# Fitting a nanobody to pseudoazurin

A protein surface made largely of loops poses a problem of shape and solvation: a binder must cover exposed nonpolar side chains without stranding polar groups away from water. This site on pseudoazurin, a bacterial copper protein, mixes valines, leucines and prolines with histidines, asparagines and exposed backbone.

Target sequence: MKKYLTKTLFLVVCAFSVVSHAAEHTVKMLNSGKNGSMVFEPAVLKVSVGDTVKFEATDGGHNSASIPGLIPAGAKAWQGNLNQDIAVKFDKEGVYVYQCTPHVVLAMVGVVVVGDATNLEEIKQSSAQLQKSFVMNQDRLGTYLATLK

Starting nanobody: QVQLVESGGGLVQAGDSLTLSCAASGRRSGVWTLGWFRQHPGKEREFVASIIVEDGYKYYADSVKGRFTISRDDVKNMVYLQMNSLKPEDTAVYYCAAIRLNPGDEYPLPYVYWGQGTQVTVSS

In silico complex, binder last:
């Protein structure tokens, strides 16, 4: 009588923990770019929670500043100085609309999406008054926001 | 109350120079940009030049860069546009603008105050 020893194969499932490393992204502040004059490039930037965006003073006469009421509730505002780089860490999920302060009526605006666009409909509604203040490129911000779902 | 009054428009020939002036009064504290826009017949208003009050940084539309110079005299509340090497395509109504960028207590909604405009006509 031969006894068959069944070796139980223990399958060790290595759970690959994808640790999302905080990344640094760059947005250029430009007199002229892909989307025309007075632009941030990229104009719409998707990042992860905890990422940093560096707004580079590539061309003179620009800054990056959040627009109050056009960022997620409880998110940190920022206001960069003219001609200076600013690095902003994004810890709050949602859609952020920001500006070059002296050129906002030329529609020098940009969009950062941190994780999911949880507040997108609120931003579309709340930005309508700002868009009416644009004396050039009036459709620009609406076009940027329309790329988001 | 912001008041903007342009002057110095007129009829000139191609290659001439002209200086536009804008008396800009009534600005309260805040972040301001002063500038010039123009409107060609049957077209939308377009940007010409701006100057940031706080730091004096200047920006020009590509079509006028190297020919036009914006400046201001803060003591006199004046904004100037020196227009050199004028071309027939510079023919337009020129508007002085004051752009308020003060964040305010509710929103930093920008608001543009306009002058009434001054005609510049450049004949060939």
């Amino acid at each position: 009588m031969k006894k068959y020893l069944t070796k139980t194969l223990f399958l060790v499932v290595c759970a690959f923990s994808v640790v999302s490393h905080a990344a640094e992204h760059t947005v250029k502040m430009l007199n002229s770019g892909k989307n025309g004059s007075m632009v941030f490039e990229p104009a719409v930037l998707k990042v992860s929670v905890g990422d940093t965006v560096k707004f580079e003073a590539t061309d003179g006469g620009h800054n990056s500043a959040s627009i109050p009421g056009l960022i997620p509730a409880g998110a940190k505002a920022w206001q960069g100085n003219l001609n200076q780089d600013i690095a902003v860490k994004f810890d709050k999920e949602g859609v952020y609309v920001y500006q070059c302060t002296p050129h906002v009526v030329l529609a020098m605006v940009g969009v950062v999406v941190v994780g999911d666009a949880t507040n997108l409909e609120e931003i579309k509604q709340s930005s309508a008054q700002l868009q009416k203040s644009f004396v050039m490129n009036q459709d620009r911000l609406g076009t940027y926001l329309a790329t988001l779902k | 109350q912001v008041q903007l009054v342009e002057s110095g428009g007129g009829l000139v020939q191609a290659g001439d120079s002209l200086t536009l002036s804008c008396a800009a009064s009534g600005r309260r504290s805040g972040v301001w940009t002063l500038g010039w826009f123009r409107q060609h017949p049957g077209k939308e208003r377009e940007f010409v030049a701006s100057i940031i009050v706080e730091d004096g940084y200047k920006y020009y539309a590509d079509s006028v860069k190297g020919r036009f110079t914006i400046s201001r005299d803060d003591v006199k509340n004046m904004v100037y546009l020196q227009m050199n090497s004028l071309k027939p395509e510079d023919t337009a109504v020129y508007y002085c603008a004051a752009i308020r960028l003060n964040p305010g207590d509710e929103y930093p909604l920008p608001y543009v105050y306009w002058g009434q405009g001054t005609q510049v006509t450049v004949s060939s």

All structures and outcomes here are computational predictions of the interface, not measurements. Residues are numbered sequentially along each chain, not by an antibody scheme. Each candidate is built on, and compared with, the template, meaning the best design so far.

## I52L and I99V

The first candidate combines I52L in the binder's CDR2 loop with I99V in CDR3, and it ranks better. Ile52 rests against target Pro102, whereas Leu52 only grazes target Leu82. The smaller Val99 keeps the contact with target Val105, while binder Tyr107 and Pro108 lose their packing around target Pro68. These contacts do not explain the gain, and neither substitution is tested alone here. Both enter the template.

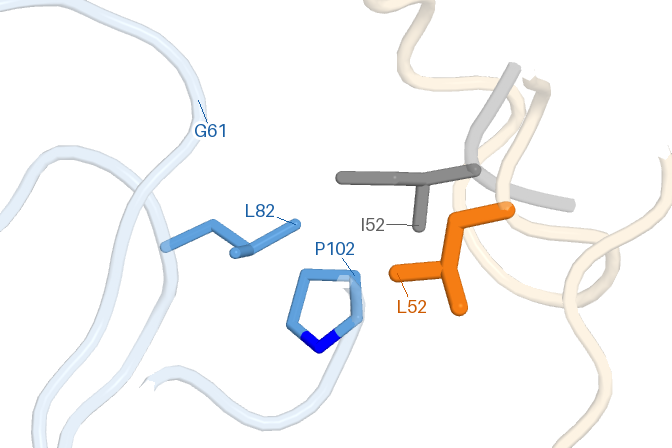
I52L beside target Gly61, Leu82 and Pro102, with the old side chain gray, the new one orange and target residues blue. These views use one predicted model apiece and draw its polar contacts as dashes; the text goes by what most predictions agree on, which may be fewer bonds.

## Y59F

Removing a hydroxyl from CDR2 with Y59F increases predicted affinity. Tyr59 hydrogen-bonds to the backbone of target Gly61 and packs against Gly61, Pro102 and His103. Phe59 keeps His103 and meets target Asn31, Met38 and His62, while binder Tyr107 regains target Pro68. Without its polar anchor, the ring may be free to settle into a better fit. Phe59 is carried forward.

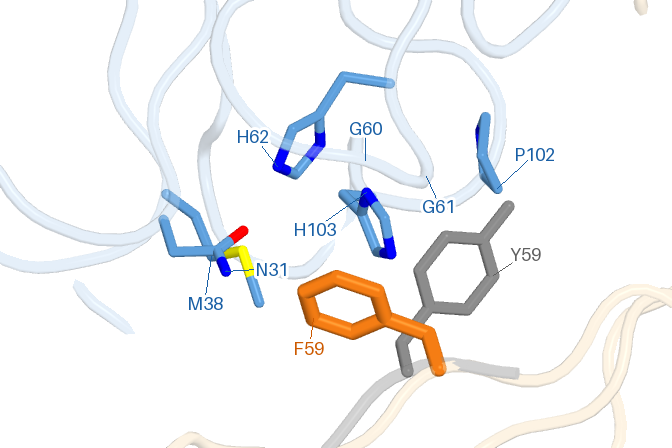
Y59F among target Asn31, Met38, Gly60, Gly61, His62, Pro102 and His103.

## Y107R

Y107R places a positive charge in CDR3 and is predicted to destabilize the complex. Tyr107 lies along target Ile67, Pro68 and Gly69, but arginine merely brushes Pro68. Binder Tyr57 also loses its hydrogen bond to the target's Gly61 backbone. A flexible, charged side chain may be poorly suited to this uncharged stretch, and the template keeps tyrosine.

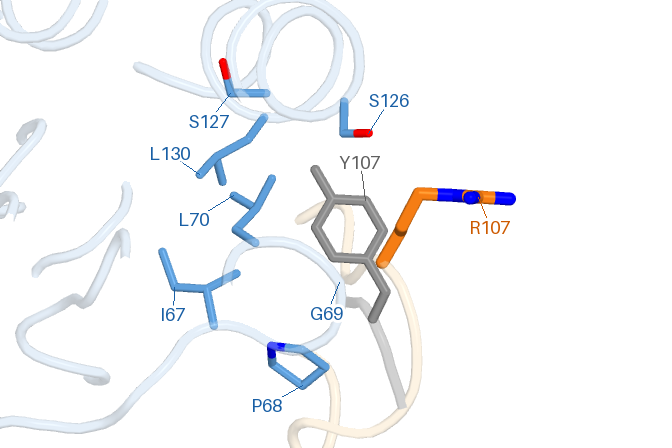
Y107R with target Ile67, Pro68, Gly69, Leu70, Ser126, Ser127 and Leu130.

## V112I

With V112I, one carbon larger in CDR3, the candidate ranks worse. Val112 packs against target Val105 and Val135, whereas isoleucine makes only light contact with Val135. The hydrogen bond from binder Tyr57 to target Asn83 also disappears. Both side chains are nonpolar and β-branched, so the difficulty is probably one of fit. Valine stays.

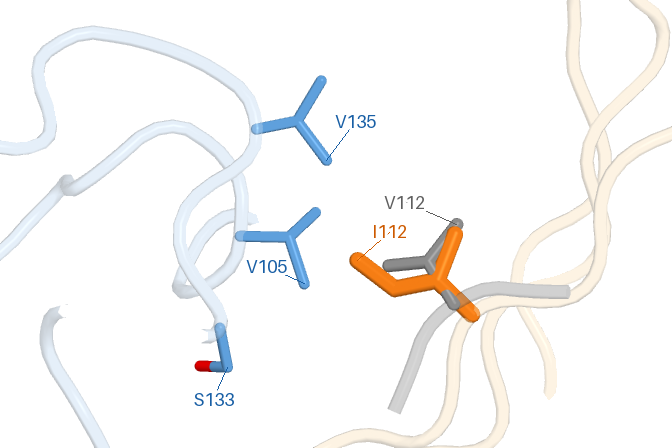
V112I near target Val105, Ser133 and Val135.

## Y107F

Y107F leaves predicted affinity essentially unchanged. Tyrosine's packing on target Ile67, Pro68 and Gly69 gives way to a phenylalanine with no persistent target contact. That packing therefore seems dispensable, and arginine's penalty may owe more to its charge or to effects elsewhere. The template retains Tyr107.

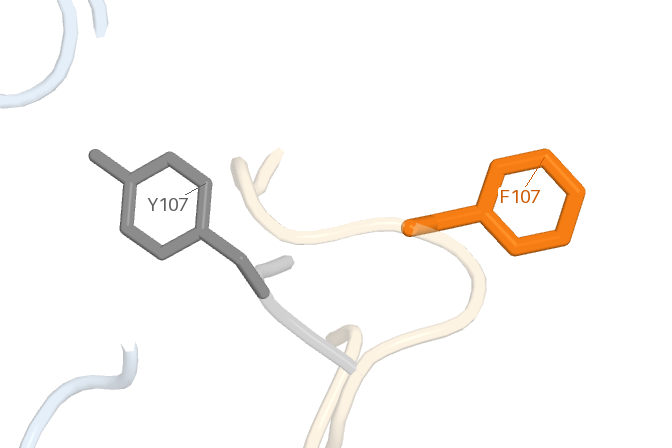
Y107F with the old binder laid onto the new pose, where no target residue is close enough to be drawn.

## P110V

The CDR3 substitution P110V sharply decreases predicted affinity. Pro110 sits among target Val104, Val105, Leu130 and Ser133, and valine keeps only Val104. Binder Leu109 also loses target Gln129, and binder Val112 loses target Val105. Nonpolar character alone is apparently insufficient: valine's branched shape seems to cover this patch poorly. It is not adopted.

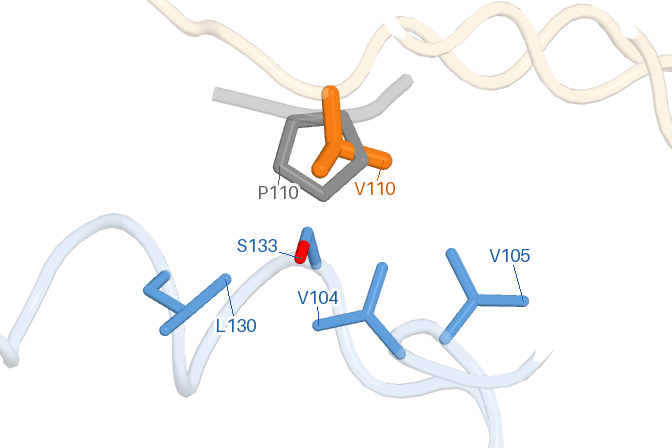
P110V beside target Val104, Val105, Leu130 and Ser133.

## F59V

Shrinking the CDR2 side chain with F59V gives a candidate that ranks worse. Phe59 spans target Asn31, Met38, His62 and His103, while valine touches only Gly61 and His103. A broad ring probably reaches methionine and histidine surfaces that a short side chain cannot. Phenylalanine remains.

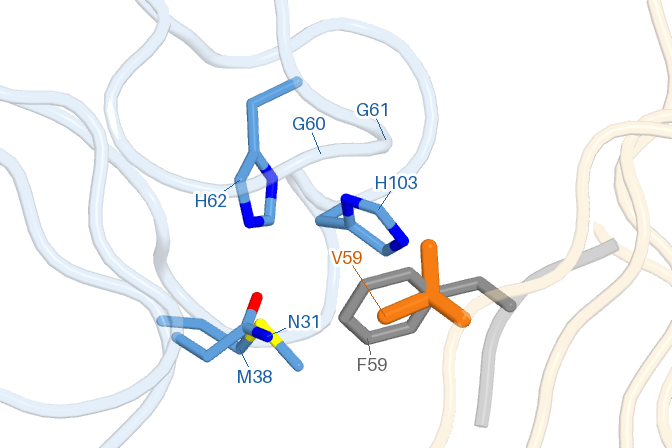
F59V among target Asn31, Met38, Gly60, Gly61, His62 and His103.

## P108F and V112P

Together, P108F and V112P in CDR3 are predicted to destabilize the complex severely. Neither proline nor phenylalanine at 108 holds a steady target contact. At 112, valine's packing on target Val105 and Val135 becomes a glancing approach to those residues and Ser133. Removing one proline and adding another could reshape the loop, but the penalty cannot be assigned to either substitution. Both are discarded.

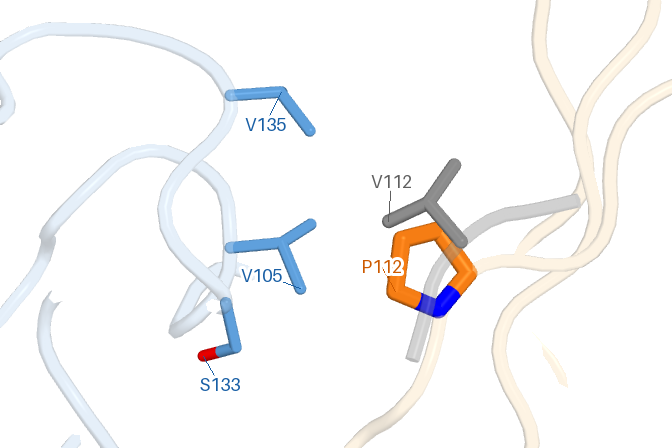
V112P near target Val105, Ser133 and Val135.

## P110R

The candidate carrying P110R ranks far worse. Proline's contacts with target Val104, Val105, Leu130 and Ser133 vanish, and arginine forms no stable replacement. Binder Tyr57, Tyr107 and Leu109 also lose target Leu82, Pro68 and Gln129, respectively. Burying a charge against this mostly nonpolar patch would be costly, which may explain why arginine stays clear. The template is unchanged.

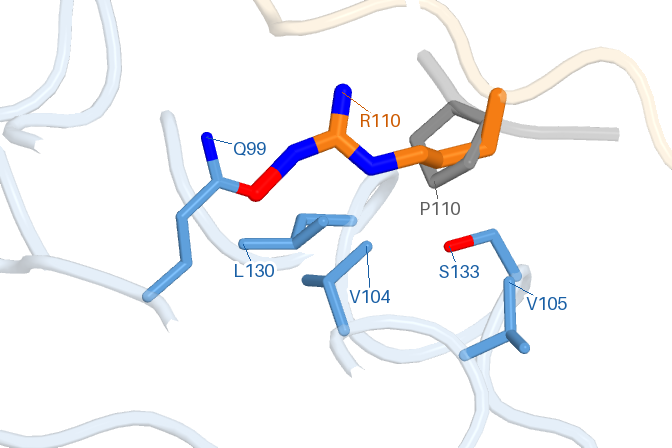
P110R with target Gln99, Val104, Val105, Leu130 and Ser133.

## Y57G

Y57G removes a CDR2 side chain altogether, and predicted affinity decreases. Tyr57 packs against target Gly61, Leu82 and Asn83 and hydrogen-bonds to Asn83 and the Gly61 backbone. Glycine preserves none of this, and binder Tyr107 and Pro110 lose target Pro68 and Leu130, respectively. Lost packing, lost hydrogen bonds or added flexibility could each contribute. Tyr57 is kept.

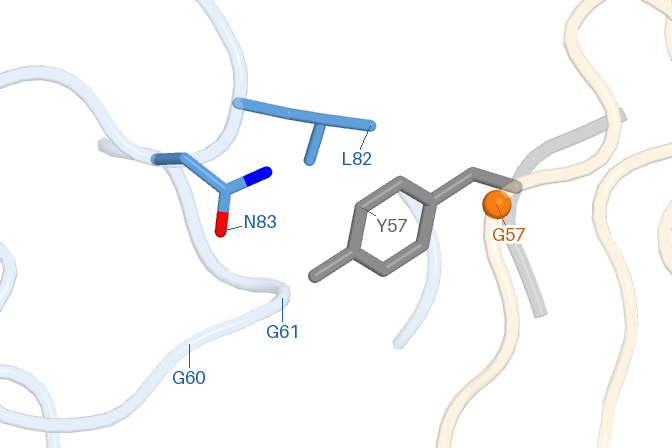
Y57G beside target Gly60, Gly61, Leu82 and Asn83.

## P110F

Introducing an aromatic ring with P110F is predicted to stabilize the complex greatly. Like proline, phenylalanine touches target Val104, Val105 and Ser133, but it exchanges Leu130 for Phe134. A large, flat side chain plausibly covers this hydrophobic patch more fully and benefits from an aromatic neighbor.

The effects spread across the interface. Binder Leu52 gains target Pro102, binder Asp55 gains target Leu82, and framework Asp62 hydrogen-bonds to target Ser32. Meanwhile, binder Tyr57 loses its hydrogen bond to target Gly61, and binder Leu109 and Val112 lose target Gln129 and Val105, respectively. This candidate becomes the template.

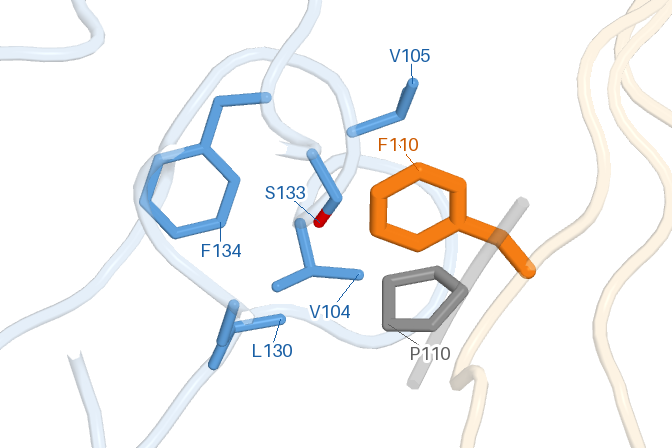
P110F among target Val104, Val105, Leu130, Ser133 and Phe134.

## L109S

Next door in CDR3, L109S causes a large decrease in predicted affinity. Leu109 bridges target Pro68 and Leu130, whereas serine scarcely reaches Leu130. Binder Tyr107 also loses its packing and backbone hydrogen bond with target Pro68. A small polar side chain likely leaves these nonpolar surfaces uncovered. Leucine stays.

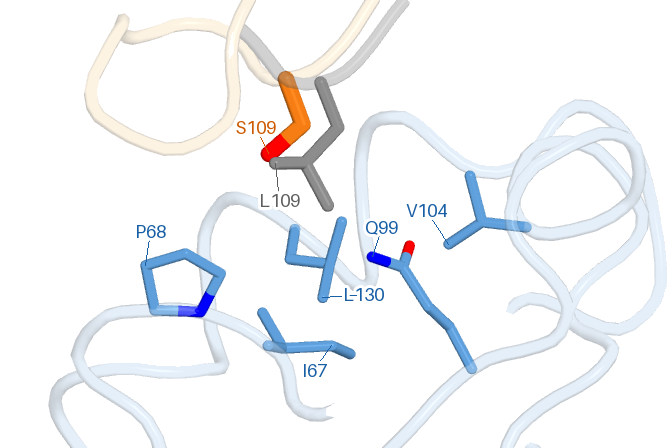
L109S with target Ile67, Pro68, Gln99, Val104 and Leu130.

## L52V and L109F

Pairing L52V in CDR2 with L109F in CDR3 yields a candidate that ranks much worse. Val52 keeps target Pro102 but loses Leu82. Phe109 keeps target Pro68 and Leu130 and adds Ile67, and binder Tyr107 gains target Gln129. However, binder Phe47, Asp55 and Phe59 lose target Met38, Leu82 and His62, respectively. Gains around CDR3 thus accompany losses around CDR2, although either substitution could be responsible. Neither is retained.

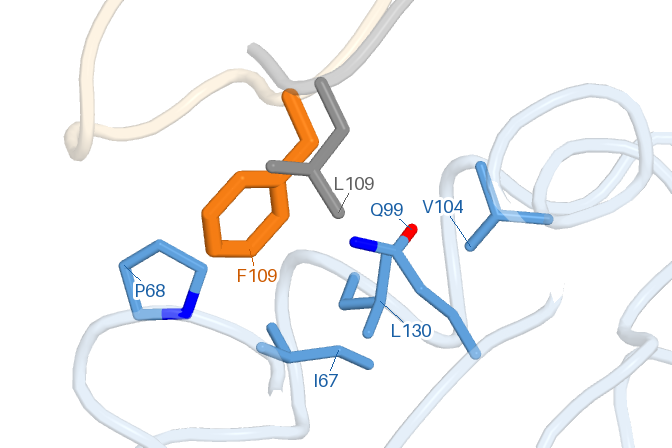
L109F with target Ile67, Pro68, Gln99, Val104 and Leu130.

## Y57F

After Y57F, the candidate ranks about level with the template. Phenylalanine keeps tyrosine's packing on target Gly60, Gly61 and Asn83, but gives up Leu82 and the hydrogen bond to Asn83. Taken with the glycine result, this suggests that the ring matters more than its hydroxyl. The template keeps tyrosine.

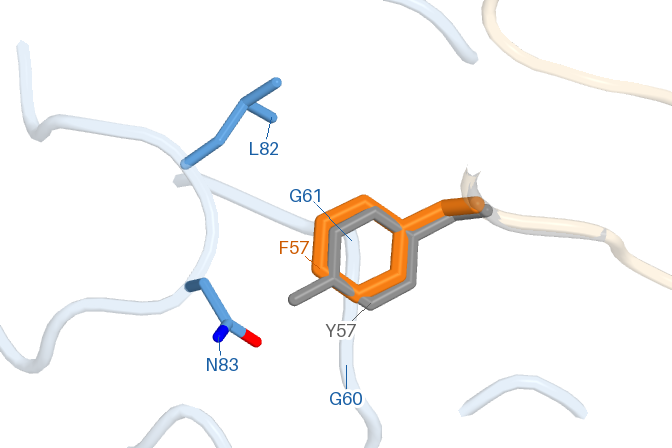
Y57F beside target Gly60, Gly61, Leu82 and Asn83.

## V99I

Restoring the original CDR3 residue with V99I makes no appreciable difference to predicted affinity. Both side chains pack on target Val105, and binder Leu109 picks up target Val104. This hints that Leu52 supplied the first candidate's gain, though the template has changed since then. Val99 remains.

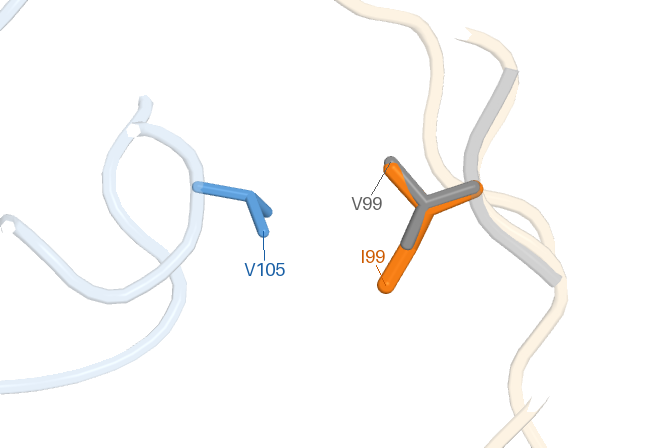
V99I next to target Val105.

## The resulting nanobody

The best design carries I52L, Y59F, I99V and P110F. It ranks far better than the starting nanobody, and its interface is predicted with confidence.

Final sequence: QVQLVESGGGLVQAGDSLTLSCAASGRRSGVWTLGWFRQHPGKEREFVASILVEDGYKFYADSVKGRFTISRDDVKNMVYLQMNSLKPEDTAVYYCAAVRLNPGDEYPLFYVYWGQGTQVTVSS

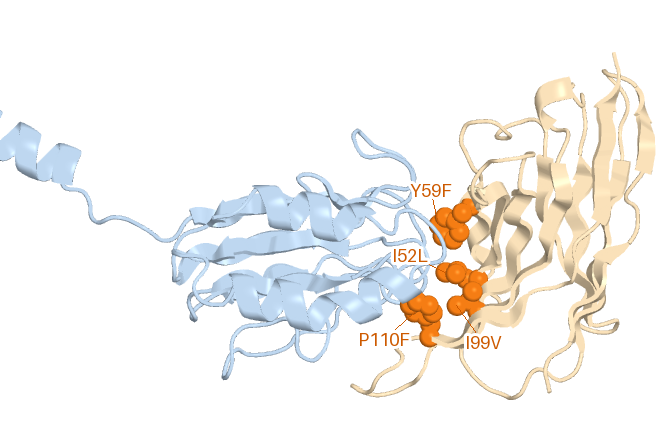
The whole final complex, with the target pale blue, the binder pale orange and side chains that differ from the start shown as orange spheres.

## What the target asks of a binder

The predictions favor nonpolar side chains of particular shapes. In CDR3, they favor phenylalanine at 110 against target Val104, Val105 and Phe134, leucine at 109 between target Pro68 and Leu130, and valine at 112 beside target Val135. Position 99 accepts valine or isoleucine, and 107 accepts tyrosine or phenylalanine.

In CDR2, they favor phenylalanine at 59 against target Met38, His62 and His103, and an aromatic ring at 57 over target Gly61 and Asn83. Leucine at 52 is compatible with this arrangement but is never tested alone. Framework Phe37, Phe47 and Trp114, never varied, cover the target patch containing Leu106, Val135 and Met136.

The substitutions to avoid are arginine at 107 or 110, valine at 59 or 110, glycine at 57, serine at 109 and isoleucine at 112. The paired substitutions P108F with V112P and L52V with L109F are also disfavored. Across these models, well-fitted packing appears to count for more than the hydrogen bonds made by tyrosine hydroxyls.